Interviewer: The target is the T6SS immunity protein Tdi1 C-terminal domain-containing protein from Pseudomonadota.

Target sequence: MRRTLLALFASLFSTATPAADALYQLIKPAPLARLGCWARHYPAYREVVGYSVLGHFFLRDPATHEYIVLHPFKKAAKSYGSFDTVAAFEHAVLKDPGFVEYVFRPEHVQAVRGRLGALKADQVYIPEPYPVLGGRAGPESYGKGNVWVFIDLVGQVQGLC

Starting minibinder: MKVRIWYAKKKKIYYVAAYDDDNDNIGAELVKTDLTAEELIEELKKSGKYDFADKDVKFEIVV

In silico complex, binder last:
């Protein structure tokens, strides 16, 4: 009974969260420099801990444990305060129904994914052209590409370097 | 391989993006020019900037 329950939980966890259906992913922390032109604008937030499938970035200040969410197309970031672990940040912020609805936009992502298919590793869905260039917001105006190429190009287009 | 070209009329600038055979974006640039999209394509072909070694490159104007 006990061994069967442990195997069931392990099997359930390994099969219940496929990356292809996720709205975001957490990563092994990457250096802030991976954000290209953005790095000098957020110098305290030296760790990149994840990103959404729409290209929002989750940054952490390792000294204070403060987490911010970077919105590349708004040229802005919002602080969500400090959390002891990335798991606590995930539970309190990334899983919050309001945050999910308004930031991750699951219905919009579902429509984009239906047109373009699943993302490969290190990919995001990308509005084409970017909104600042007059691009349309509908799922028909999306492509996909590497997340690190994406964030650097958006920074360049927005004049951050 | 594809190169797609958008004209951002408000800013009077071209957005030029390159895609691999999986239709994944692999690079982009802004081009400010008085050329038409067709003339810009010819200049890009002449320059070899998007010559991806033995690959056919299709240029596409997106409206």

Designer: Every structure and every verdict on binding here comes from a computed prediction, not a measurement.

Interviewer: The first step changes alanine 8 to asparagine, in the binder's first strand. What happens?

Designer: Predicted binding is essentially unchanged. Ala8 rests against the target's Leu133, and asparagine keeps that contact while adding a hydrogen bond to its backbone. Elsewhere, the binder's Arg4 loses its salt bridge with the target's Glu128, which may offset the new bond. The starting sequence remains the working design.

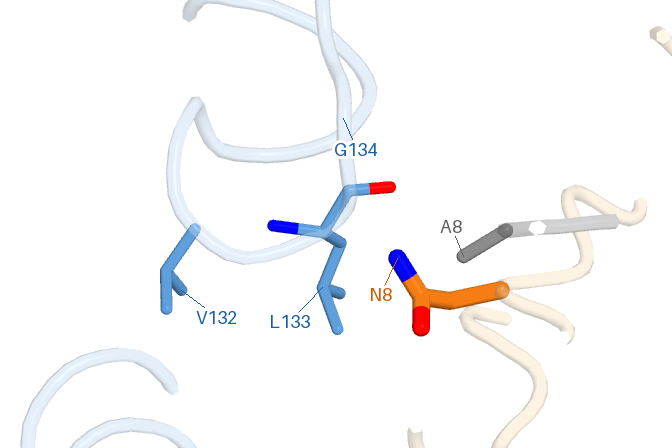
Alanine 8 to asparagine, with the old side chain in gray, the new one in orange, and target residues Val132, Leu133 and Gly134 in blue. Here and below, any dashes link polar atoms that lie close in one sampled model; the text goes by what most predictions agree on, which may be fewer bonds.

Interviewer: What about tryptophan 6 to tyrosine, in the same strand?

Designer: That is expected to reduce affinity, so tryptophan stays. Its broad ring lies against the target's Glu128 and Pro129, whereas the tyrosine variant has no reliable predicted position on the target. The smaller ring may cover this patch less well.

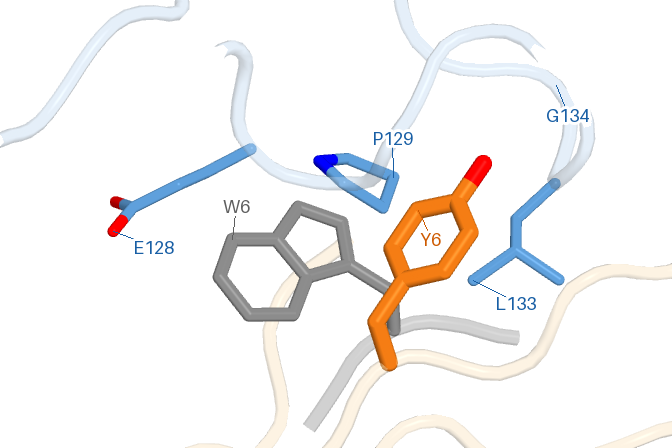
Tryptophan 6 to tyrosine, with target residues Glu128, Pro129, Leu133 and Gly134.

Interviewer: And aspartate 24 to glutamate, in the loop after the binder's second strand?

Designer: It is a predicted loss and is dropped. Asp24 forms a salt bridge with the target's Lys120 and a hydrogen bond to its Gln123. Glutamate has the same charge, so its extra length is the likely difficulty, although the modelled complex is too uncertain to show how.

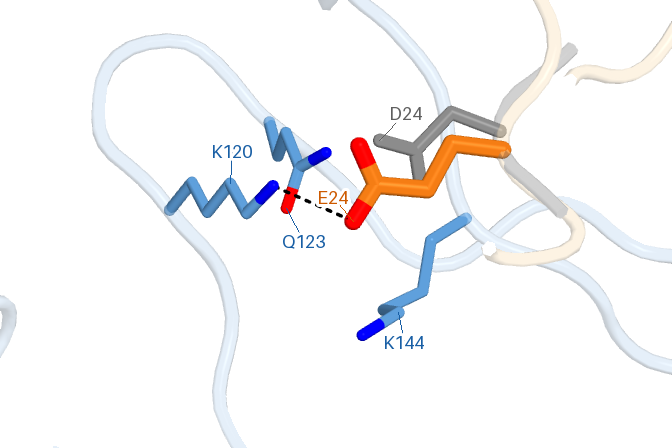
Aspartate 24 to glutamate, with target residues Lys120, Gln123 and Lys144.

Interviewer: In that loop, how does aspartate 22 to tryptophan fare?

Designer: The variant is expected to be a weaker binder, and Asp22 stays. A bulky neutral ring cannot replace its charge pairing with the target's Lys120. That is a plausible cause, but no trustworthy arrangement emerges for the variant.

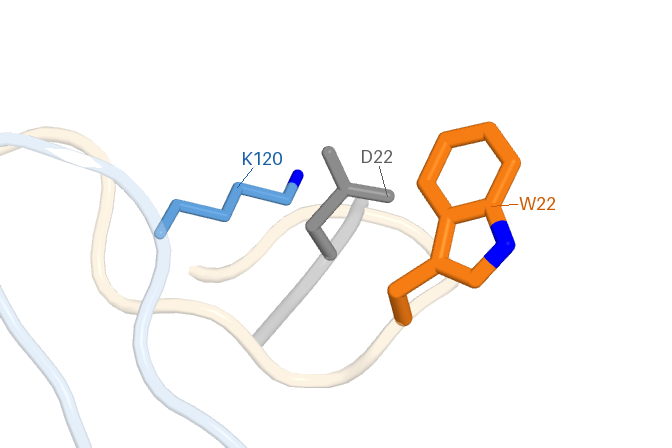
Aspartate 22 to tryptophan, with the target's Lys120.

Interviewer: What does leucine 30 to phenylalanine do in the binder's third strand?

Designer: Predicted binding is reduced, so leucine is retained. It makes a hydrophobic contact with Val157 on a target helix. Phenylalanine is also hydrophobic, but its larger, rigid ring may fit poorly. Where this variant would sit is unclear.

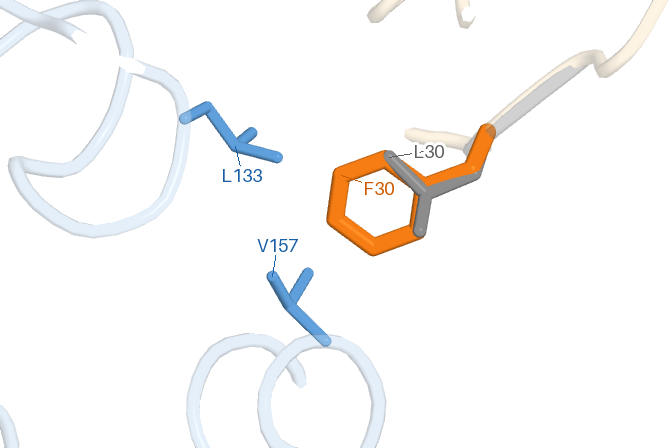
Leucine 30 to phenylalanine, overlaid on the earlier design's pose, with target residues Leu133 and Val157.

Interviewer: And glycine 27 to leucine, also in that strand?

Designer: Predicted binding stays about the same. Neither residue makes a lasting contact with the target, so the added hydrophobic side chain seems to find nothing to hold. The change is not kept.

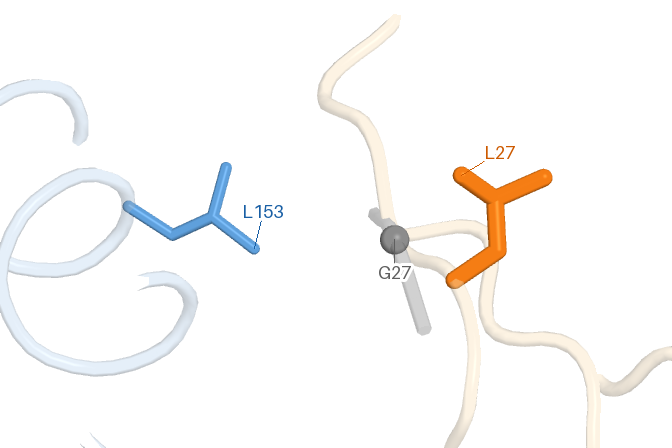
Glycine 27 to leucine, with the target's Leu153.

Interviewer: Back in the binder's loop, what about aspartate 24 to tryptophan?

Designer: This is expected to reduce affinity and is discarded. It removes the small acidic group that engages the target's Lys120 and Gln123. Either lost charge or added bulk could matter, and the variant cannot be placed well enough to tell.

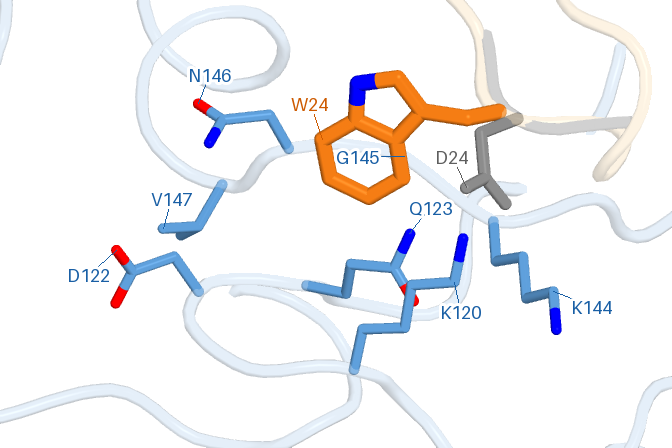
Aspartate 24 to tryptophan, overlaid on the earlier design's pose, with target residues including Lys120, Gln123 and Lys144.

Interviewer: Suppose tryptophan 6 to tyrosine comes together with asparagine 25 to arginine, in the loop?

Designer: The pair gives a predicted loss, and neither is adopted. In the working design, Trp6 covers the target's Glu128 and Pro129, while Asn25 bonds backbone to backbone with the target's Lys144. The variant's contacts are uncertain. Since the tyrosine is unfavorable alone, arginine's own effect is unknown.

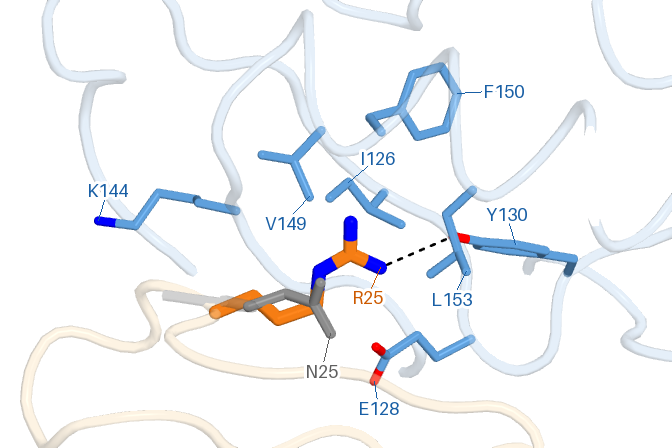
Asparagine 25 to arginine, with target residues including Ile126, Glu128 and Lys144.

Interviewer: What comes of tyrosine 15 to glutamate, in the binder's second strand?

Designer: There is no clear predicted gain or loss, so tyrosine stays. Both side chains lie against the target's Pro129, Tyr130 and Leu133. Glutamate adds a hydrogen bond to the backbone of Tyr130, and the binder's Lys11 gains one to the backbone of the target's Val132. These may only repay the cost of putting a charge on a largely nonpolar patch.

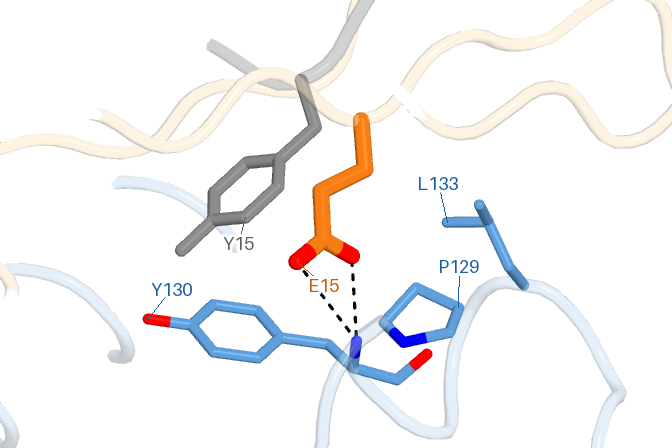
Tyrosine 15 to glutamate, with target residues Pro129, Tyr130 and Leu133.

Interviewer: Further along that strand, what about tyrosine 19 to lysine?

Designer: This is expected to be a much stronger binder, and it becomes the working design. Tyr19 touches and hydrogen-bonds to the target's Glu128, whereas lysine meets that negative charge with a salt bridge. The binder's Tyr15 now leans on Glu128 and hydrogen-bonds to it, and its Asn25 bonds to it too, although Arg4 gives up its salt bridge. The benefit probably comes from this whole network around one acidic side chain.

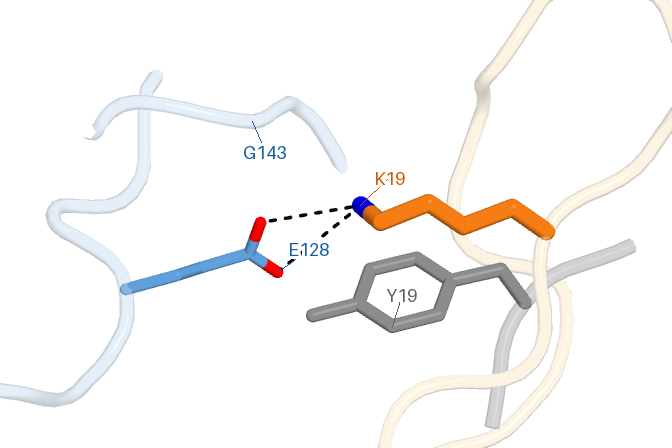
Tyrosine 19 to lysine, with target residues Glu128 and Gly143.

Interviewer: With Lys19 in the binder, how does aspartate 24 to glutamate do?

Designer: Predicted binding is reduced, and aspartate is kept. Here Asp24 forms salt bridges with the target's Lys120 and Lys144 and a hydrogen bond with its Gln123. Glutamate preserves all of these and also presses against Lys120, so the contacts do not explain the loss.

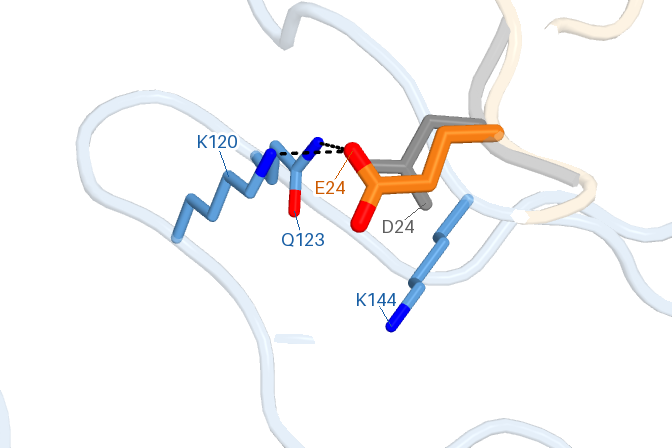
Aspartate 24 to glutamate, with target residues Lys120, Gln123 and Lys144.

Interviewer: What about isoleucine 13 to valine plus lysine 19 to arginine, both in the second strand?

Designer: Together they bring a large predicted loss and are set aside. Ile13 sits against the target's Leu133, which the shorter valine hardly reaches. Arginine keeps the salt bridge with the target's Glu128. The binder's Tyr15 gains contact with Leu133, while its Asn25 stops resting on the target's Lys144. Poorer packing or arginine's bulkier tip could be responsible, but this step cannot separate them.

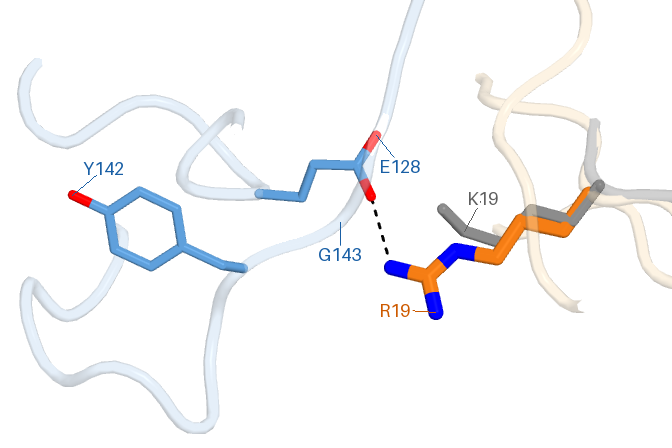
Lysine 19 to arginine, with target residues Glu128, Tyr142 and Gly143.

Interviewer: And tryptophan 6 to tyrosine alone, on this working design?

Designer: It is again expected to be a weaker binder, so Trp6 remains. Tyrosine still meets the target's Pro129 but loses the contact with Glu128. This supports the idea that the larger ring is needed to span both.

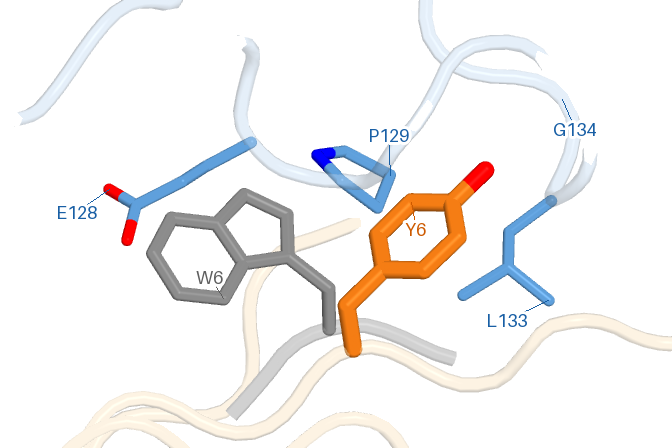
Tryptophan 6 to tyrosine, with target residues Glu128, Pro129, Leu133 and Gly134.

Interviewer: What follows from changing the binder's lysine 19 to serine?

Designer: Predicted binding is sharply reduced, and lysine stays. Short, neutral serine makes no stable target contact, so the salt bridge to Glu128 disappears. The binder's Tyr15 and Asp24 also lose their hydrogen bonds to the target's Glu128 and Gln123, respectively. Its Arg4 pairs with Glu128 again and its Lys11 reaches the target's Val157, but apparently these cannot compensate.

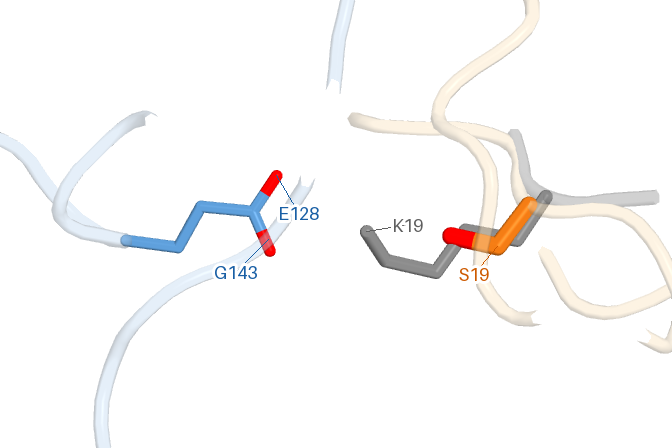
Lysine 19 to serine, with target residues Glu128 and Gly143.

Interviewer: How does alanine 8 to asparagine fare on this working design?

Designer: It is expected to enhance affinity and is carried forward. As before, asparagine keeps alanine's contact with the target's Leu133 and adds a hydrogen bond to its backbone. This time nothing is lost elsewhere, which may be why a previously neutral change now helps.

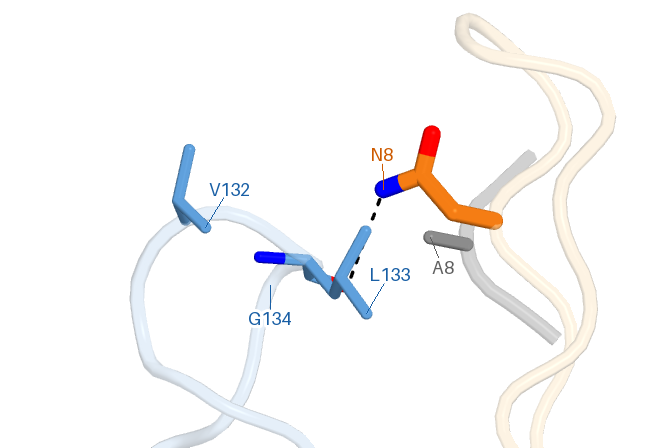
Alanine 8 to asparagine, with target residues Val132, Leu133 and Gly134.

Interviewer: Next come lysine 11 to leucine and aspartate 24 to asparagine, in separate binder loops. What is the result?

Designer: Predicted binding is improved, and both join the working design. Leu11, like the lysine, only grazes the target's Val132 and Leu133. Asn24 keeps the hydrogen bond to the target's Gln123 but gives up the salt bridges to Lys120 and Lys144. The binder's Ile13 also settles against Leu133. That packing may help, but neither change can be credited alone.

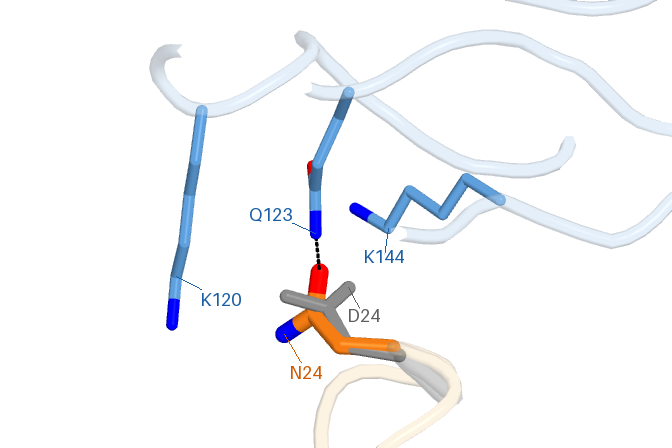
Aspartate 24 to asparagine, with target residues Lys120, Gln123 and Lys144.

Interviewer: What about asparagine 8 to serine with lysine 19 to tyrosine?

Designer: That variant is expected to be a far weaker binder and is not kept. It replaces the residues that bond to the backbone of the target's Leu133 and pair with its Glu128, and no dependable bound structure emerges. Earlier steps point to the missing lysine, though serine may contribute.

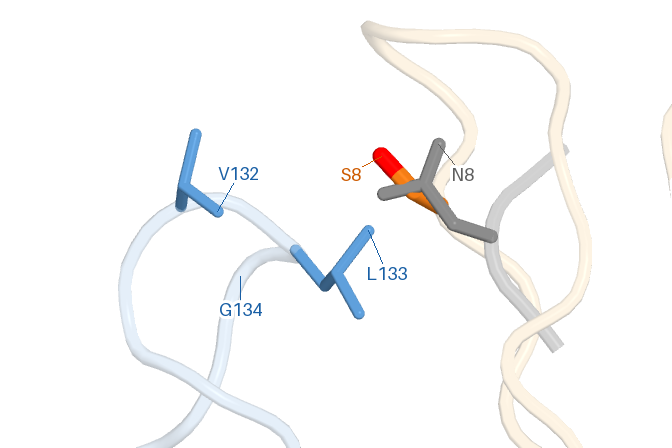
Asparagine 8 to serine, with target residues Val132, Leu133 and Gly134.

Interviewer: And lysine 19 to tyrosine with asparagine 25 to isoleucine?

Designer: The predicted loss is large, so the working design stands. Tyrosine touches and hydrogen-bonds to the target's Glu128 but cannot form a salt bridge. Ile25 keeps the backbone bond with the target's Lys144 and nestles against its Ile126, Gly143 and Lys144, yet loses asparagine's bond to Glu128. The binder's Tyr15 also leaves Glu128 and contacts the target's Leu133, which the binder's Ile13 releases. The new hydrophobic contacts seem a poor trade for the polar network, though the two changes are not isolated.

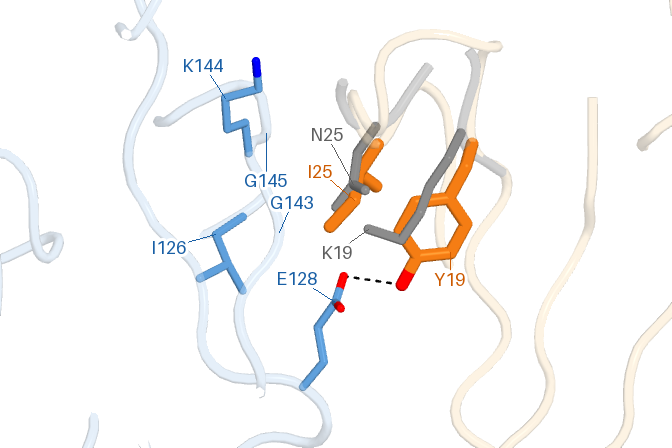
Asparagine 25 to isoleucine and lysine 19 to tyrosine, with target residues including Ile126, Glu128, Gly143 and Lys144.

Interviewer: Which design comes out best overall?

Designer: It combines tyrosine 19 to lysine, alanine 8 to asparagine, lysine 11 to leucine and aspartate 24 to asparagine. It is expected to be a much stronger binder than the start, and its interface is predicted with confidence.

Final sequence: MKVRIWYNKKLKIYYVAAKDDDNNNIGAELVKTDLTAEELIEELKKSGKYDFADKDVKFEIVV

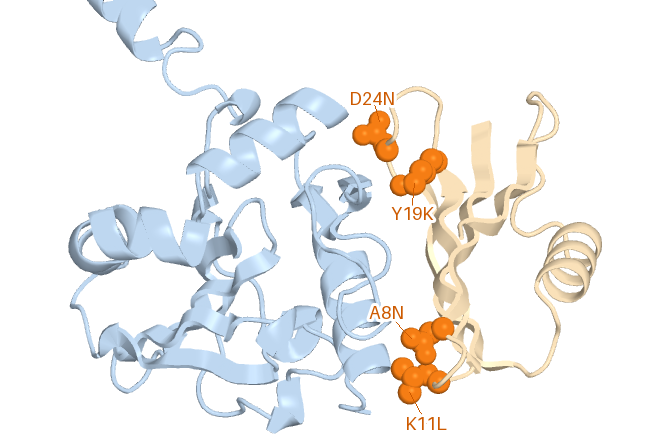
The whole final complex, with the target in pale blue, the binder in pale orange, and side chains that differ from the start as orange spheres.

Interviewer: So what does this target want from a binder?

Designer: Above all, the predictions favor surrounding the target's Glu128 with a lysine at binder position 19 and hydrogen-bond donors at Tyr15 and Asn25. Along the target's loop from Glu128 to Leu133, they favor the binder's broad Trp6 ring, its hydrophobic Ile13 and, once Lys19 is present, Asn8 bonding to the backbone.

Elsewhere, the binder's Asn25 pairs with the backbone of the target's Lys144, and its Leu30 supplies an aliphatic side chain for the target's helical Leu153 and Val157. Binder position 24 appears to suit a short polar residue that reaches the target's Gln123. It need not be charged, at least alongside Leu11.

In the binder, the predictions argue against tyrosine or serine at 19, tyrosine at 6, phenylalanine at 30, tryptophan at 22, and glutamate or tryptophan at 24. They also disfavor arginine at 19 combined with valine at 13, even though the salt bridge survives.